# Antibody substitutions against HypA

The target is hydrogenase maturation factor HypA from the PVC group.

Target sequence: MHELSLMNNLLTDAIAAANGAPLRALKVRVGPLSGVVIESLQFAFDALTPGTPAEGARLDIEETAPLFHCPHCQTSYTTPVGNYQCPACLATDGELRGGCELDLISIEVPDHV

Starting antibody Fv, with heavy (H:) and light (L:) chains each numbered sequentially: VH: QVQLVQSGAEVKKPGASVKVSCKASGYTFDDYYIHWVRQAPGQGLEWMGYINPYNGYTKYAQNFQDRVTMTRDTSISTAYMELSRLRSDDTAVYYCARNDYDKQSVELPYYWGQGTTVTVSS VL: DIVMSQSPSSLSASVGDRVTITCKSSQSLFSDLLQKYRLAWYQQKPGKSPKLLIYWASTRESGVPDRFSGSGSGTDFTLTISSLQPEDFATYYCQQTSSGATFGQGTKLEIK

All structures and outcomes here are computed, and none has been checked by experiment.

## Round 1: D to L at position L:32

L:D32, in CDR-L1, has no steady contact with the target. How does leucine look for binding?

Prediction: Poor. Binding deteriorates sharply, and the starting design remains the incumbent, our best so far.

The variant cannot be placed confidently on HypA, so contacts do not explain the loss. Aspartate may help shape the loop that presents L:L33 and L:L34 to the target.

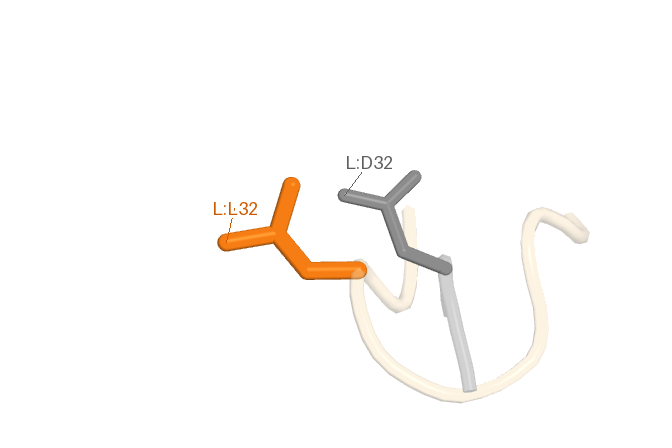
D to L at position L:32, with the old side chain gray and the new one orange; target residues, blue in these close-ups, are too distant to appear here. Dashes in these pictures mark polar contacts in a single prediction; the text counts only contacts that most of the models share.

## Round 2: Q to G at position H:104

H:Q104, in CDR-H3, only grazes target G20 and P53. What does glycine do to binding?

Prediction: It impairs binding, so glutamine stays.

No reliable bound arrangement emerges. Glycine removes the side chain and frees the backbone, which could make the loop harder to hold in a useful shape.

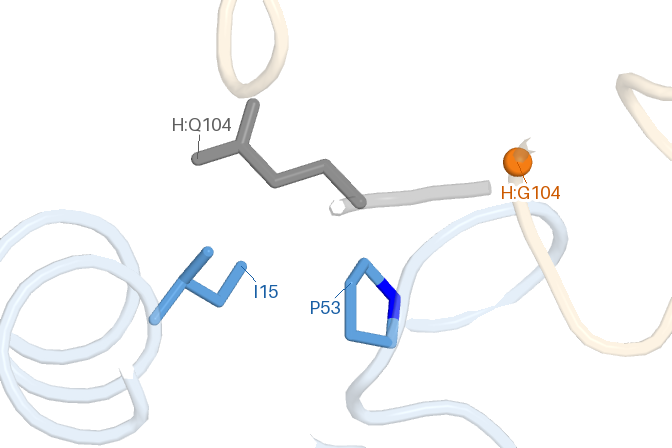
Q to G at position H:104, overlaid on the earlier design's pose, with target I15 and P53.

## Round 3: D to S at position H:31

H:D31, in CDR-H1, forms a salt bridge with target R24 and rests against target P110. Does serine compromise binding relative to the incumbent?

Prediction: Yes, severely. Aspartate is retained.

The modelled complex is too uncertain to show new contacts. Serine can form hydrogen bonds, but it is shorter and uncharged, so losing the attraction to the arginine is a likely cause.

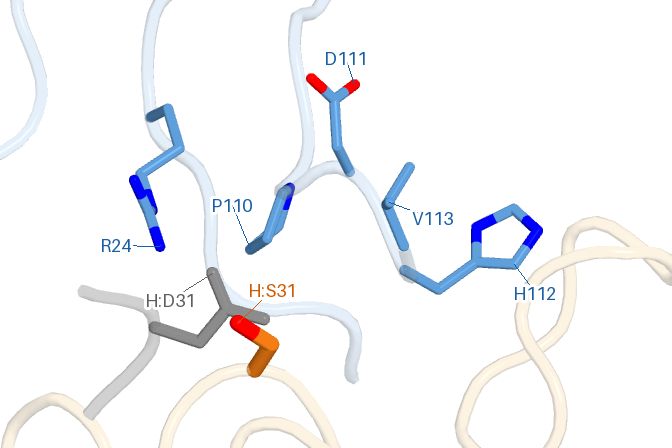
D to S at position H:31, with target R24, P110, D111, H112 and V113.

## Round 4: V to Y at position H:106

H:V106, in CDR-H3, brushes target T52. If we can afford only variants that improve binding, does tyrosine qualify?

Prediction: It doesn't. Binding falls steeply, and valine stays.

The variant has no dependable placement on the target. A light contact need not mean spare room: the large ring may crowd the interface, or the loop may rely on the way branched valine restricts its backbone.

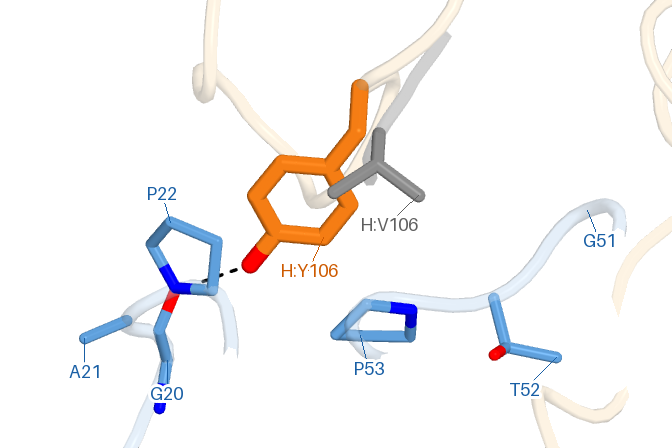
V to Y at position H:106, with target G20, A21, P22, G51, T52 and P53.

## Round 5: T to W at position H:28

H:T28, in CDR-H1, makes a hydrogen bond to target H112. How does tryptophan look here?

Prediction: Promising. Binding improves, and this variant becomes the incumbent.

H:W28 lies against target H112, trading the hydrogen bond for packing. Its broad indole ring probably offers the flat histidine side chain more surface than threonine can.

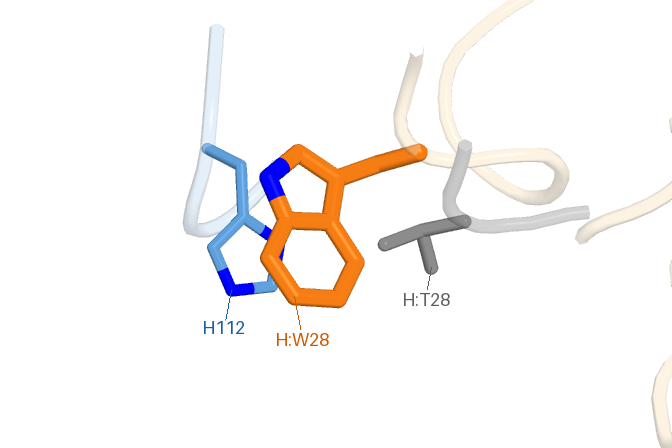
T to W at position H:28, with target H112.

## Round 6: S to I at position L:98

L:S98, in CDR-L3, makes glancing contact with target P50 and G51. What effect does isoleucine have on binding?

Prediction: It weakens binding, so the incumbent keeps serine.

L:I98 only skims target G51. Meanwhile, L:R38 loses its hydrogen bond to the backbone of target P50 and its packing against G51. The bulkier side chain seems to disturb nearby contacts while adding little of its own.

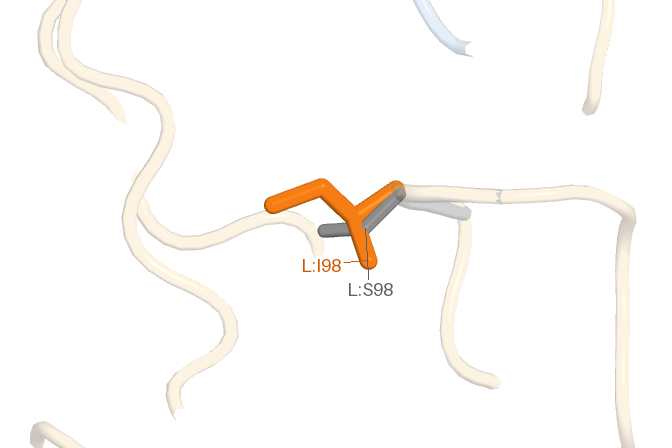
S to I at position L:98, with the old binder overlaid on the new pose and no target residue near enough to draw.

## Round 7: R to L at position L:38

In the incumbent, L:R38 of CDR-L1 donates a hydrogen bond to the backbone of target P50 and sits against target G51. Does leucine compromise binding?

Prediction: No, it is an improvement. L:L38 joins H:W28 in the incumbent.

Leucine keeps the G51 contact without the hydrogen bond. H:E107 gains packing against target E55, while H:Y57 loses its packing with target G56 and L:L33 with target T12. A compact nonpolar side chain may suit this uncharged stretch of loop because it avoids the cost of pulling water away from a charge.

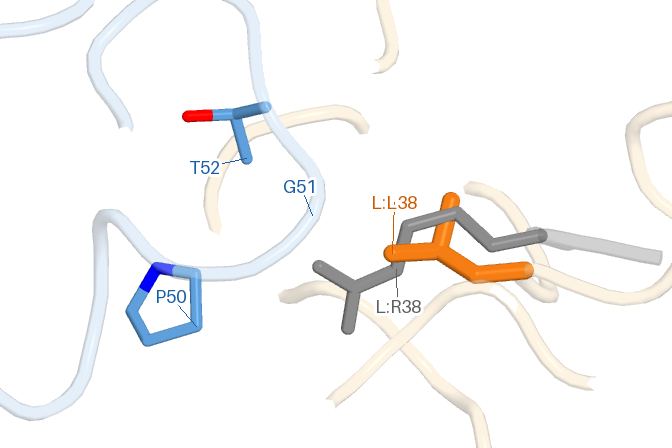
R to L at position L:38, with target P50, G51 and T52.

## Round 8: W to I at position H:28

H:W28 rests against target H112. With a budget only for stronger binders, does isoleucine make the cut?

Prediction: It doesn't. Binding goes down, and tryptophan stays.

H:I28 still meets target H112, so a hydrophobic contact alone appears insufficient. The size or flatness of tryptophan probably matters.

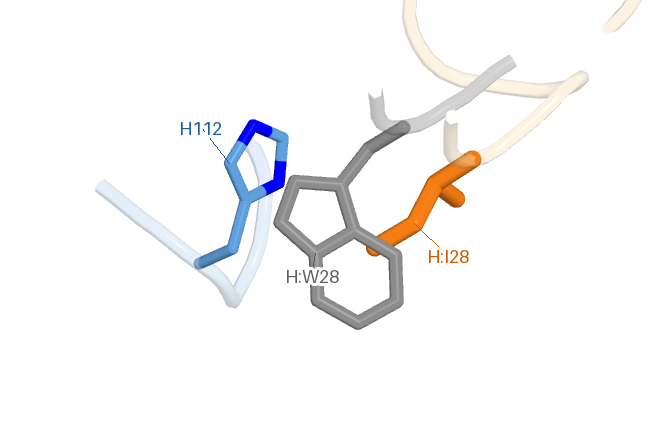
W to I at position H:28, with target H112.

## Round 9: W to T at position H:28

This substitution returns H:W28, the partner of target H112, to its starting identity, now with L:L38 present. How does threonine look for binding?

Prediction: Poor. Binding deteriorates, and the incumbent stands.

H:T28 touches target H112 without its original hydrogen bond, and H:D31 loses the hydrogen bond it makes to that histidine in the incumbent. Tryptophan is thus favored over threonine with either residue at L:38, plausibly for its larger packing surface.

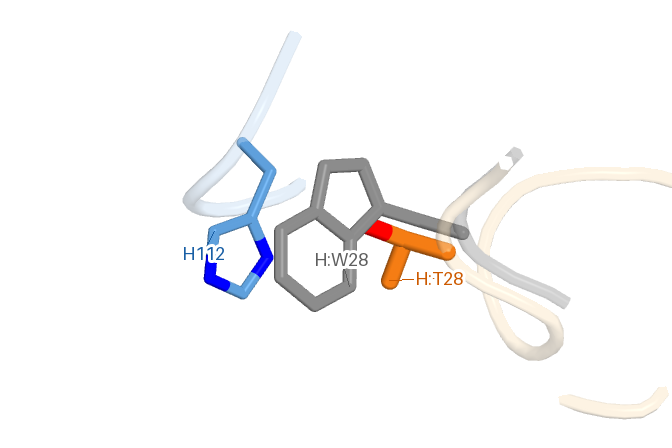
W to T at position H:28, with target H112.

## Round 10: T to S at position L:97

L:T97, in CDR-L3, only just reaches target G51. What does serine do to binding?

Prediction: It enhances binding. L:S97 is carried forward with H:W28 and L:L38.

Serine makes the same faint contact, so the contacts leave the gain unexplained. Dropping a methyl group while keeping the hydroxyl might let the neighboring loops settle more comfortably.

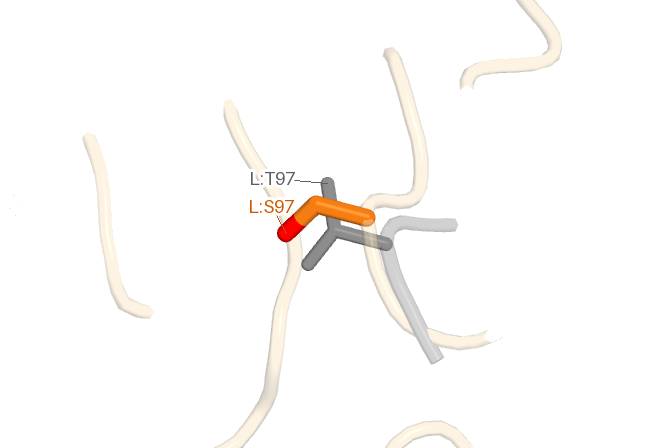
T to S at position L:97, with no target residue near enough to draw.

## Round 11: Y to F at position H:101

H:Y101, in CDR-H3, lies against target P22 and P53. Does phenylalanine compromise binding relative to the incumbent?

Prediction: No, it roughly matches it. With no clear gain, tyrosine stays.

H:F101 touches the same prolines. Aromatic rings often pack well against proline, and the tyrosine hydroxyl appears to add little here.

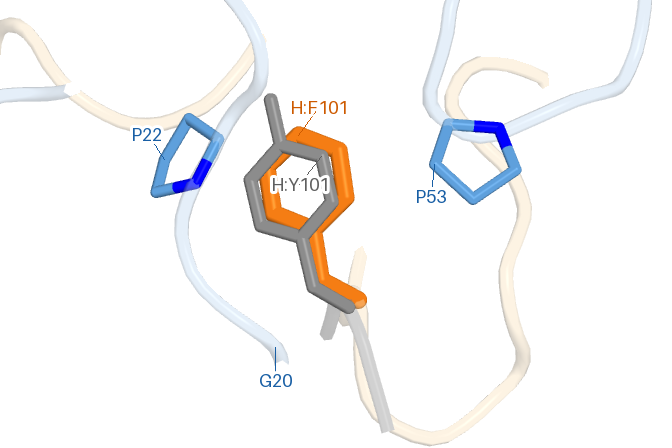
Y to F at position H:101, with target G20, P22 and P53.

## Round 12: L to T at position L:34

L:L34, in CDR-L1, nestles against target T52 and P53. If only improved binding earns a place, does threonine qualify?

Prediction: It doesn't. Binding drops sharply, and leucine is kept.

The variant yields no trustworthy arrangement on HypA. Threonine is shorter and more polar, so it probably cannot cover the nonpolar surface that leucine reaches.

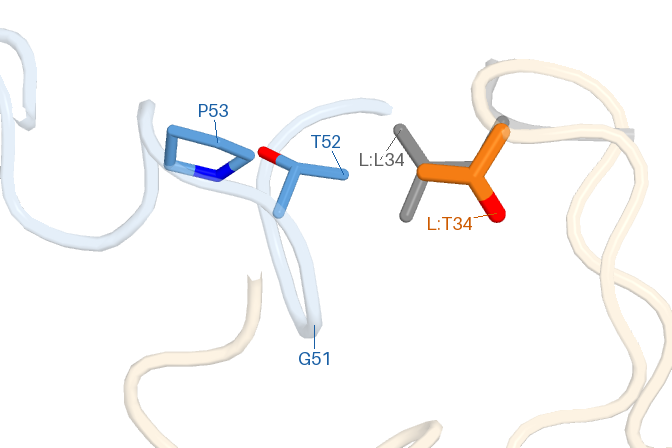
L to T at position L:34, with target G51, T52 and P53.

## Round 13: D to Y at position H:31

H:D31 now touches target P22, P110 and H112, with a salt bridge to target R24 and a hydrogen bond to H112. How does tyrosine look for binding?

Prediction: Very poor. Binding deteriorates greatly, so aspartate remains.

The bound position is again uncertain. Both small serine and large tyrosine fare badly here, which points to the missing negative charge, although tyrosine may also crowd the site.

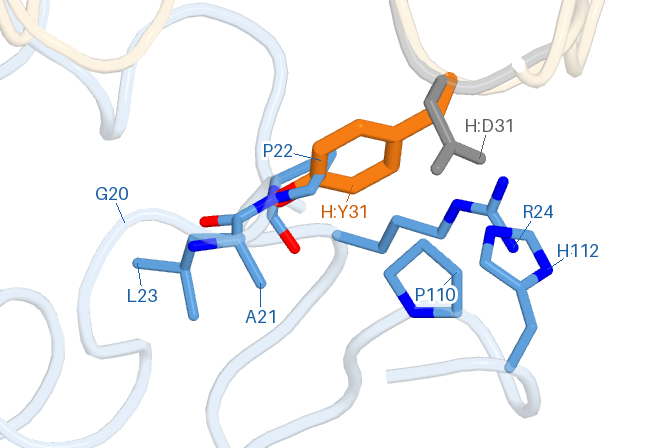
D to Y at position H:31, overlaid on the earlier design's pose, with target G20, A21, P22, L23, R24, P110 and H112.

## Round 14: E to A at position H:107

H:E107, in CDR-H3, sits against target E55, bringing like charges close together. What does alanine do to binding?

Prediction: It leaves binding about unchanged, and the incumbent keeps glutamate.

H:A107 has no stable target contact. H:Y50 gains packing with target E55, H:Y57 a hydrogen bond to it, and H:N55 a hydrogen bond to the backbone of target G56. However, packing is lost between H:D31 and target P22, L:L33 and target N8, and L:L34 and target P53. Relief from repulsion and the new contacts may roughly offset those losses.

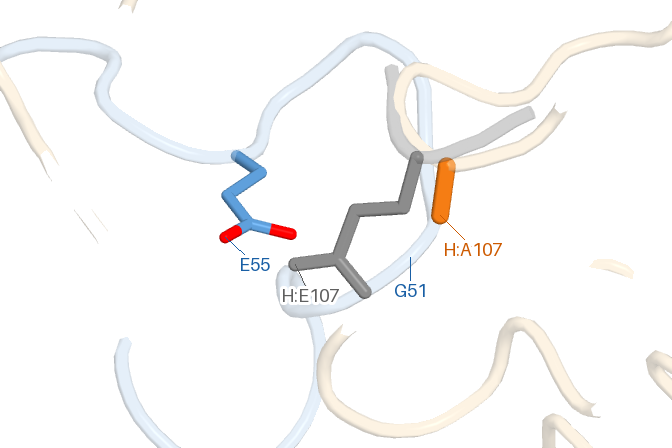
E to A at position H:107, with target G51 and E55.

## Round 15: Y to W at position H:101

H:Y101 contacts target P22 and P53. Does tryptophan compromise binding?

Prediction: No, it is about level with the incumbent, which keeps tyrosine.

H:W101 holds on to target P22 and exchanges P53 for V113. H:D31 and H:Y32 also reach target V113, and H:D31 gains a hydrogen bond to the backbone of target H112. In return, H:D31 loses its packing with target P22, and L:L33 with target N8. The larger ring seems to redistribute contacts without a net benefit.

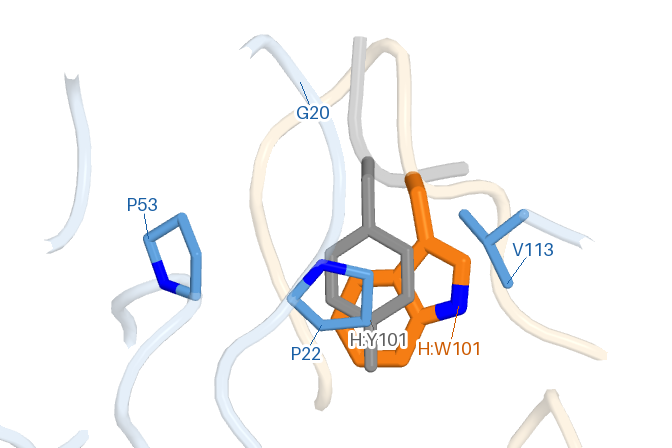
Y to W at position H:101, with target G20, P22, P53 and V113.

## The resulting design

The best design overall carries T to W at position H:28, R to L at position L:38 and T to S at position L:97. Its predicted binding is far better than that of the start, and its interface is modelled with moderate confidence.

Final sequence: VH: QVQLVQSGAEVKKPGASVKVSCKASGYWFDDYYIHWVRQAPGQGLEWMGYINPYNGYTKYAQNFQDRVTMTRDTSISTAYMELSRLRSDDTAVYYCARNDYDKQSVELPYYWGQGTTVTVSS VL: DIVMSQSPSSLSASVGDRVTITCKSSQSLFSDLLQKYLLAWYQQKPGKSPKLLIYWASTRESGVPDRFSGSGSGTDFTLTISSLQPEDFATYYCQQSSSGATFGQGTKLEIK

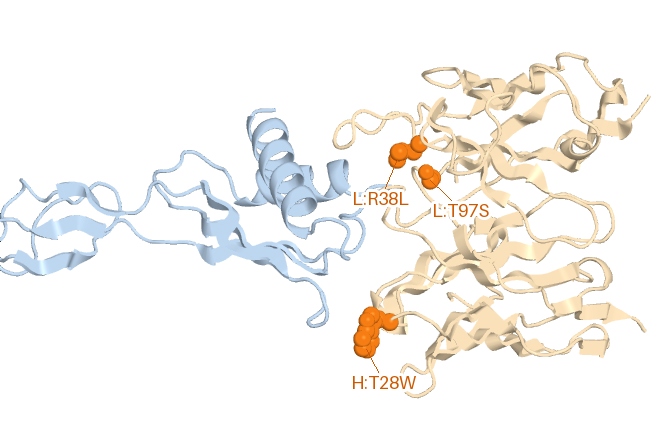
The whole final complex, with the target pale blue, the binder pale orange and the side chains that differ from the start as orange spheres.

## What does HypA want from a binder?

In CDR-H1, the predictions favor aspartate at H:31, paired with target R24, and tryptophan at H:28, against target H112. At H:101, beside target P22, tyrosine, phenylalanine and tryptophan serve about equally. H:Y33 and H:Y50 form hydrogen bonds with target E55, and H:Y54 rests on target R24, though none of these tyrosines is varied.

On the light chain, the predictions favor leucines at L:34 and L:38, covering the target loop from G51 to P53. L:L33, also untested, extends that nonpolar patch to N8, L11 and I15 on a target helix. Small serines are preferred at L:97 and L:98.

The predictions argue against removing the charge at H:31, shrinking H:28 or making L:34 short and polar, and they show no clear gain from alanine at H:107. They also disfavor leucine at L:32, glycine at H:104 and tyrosine at H:106, so a position with little direct contact is not necessarily free to change.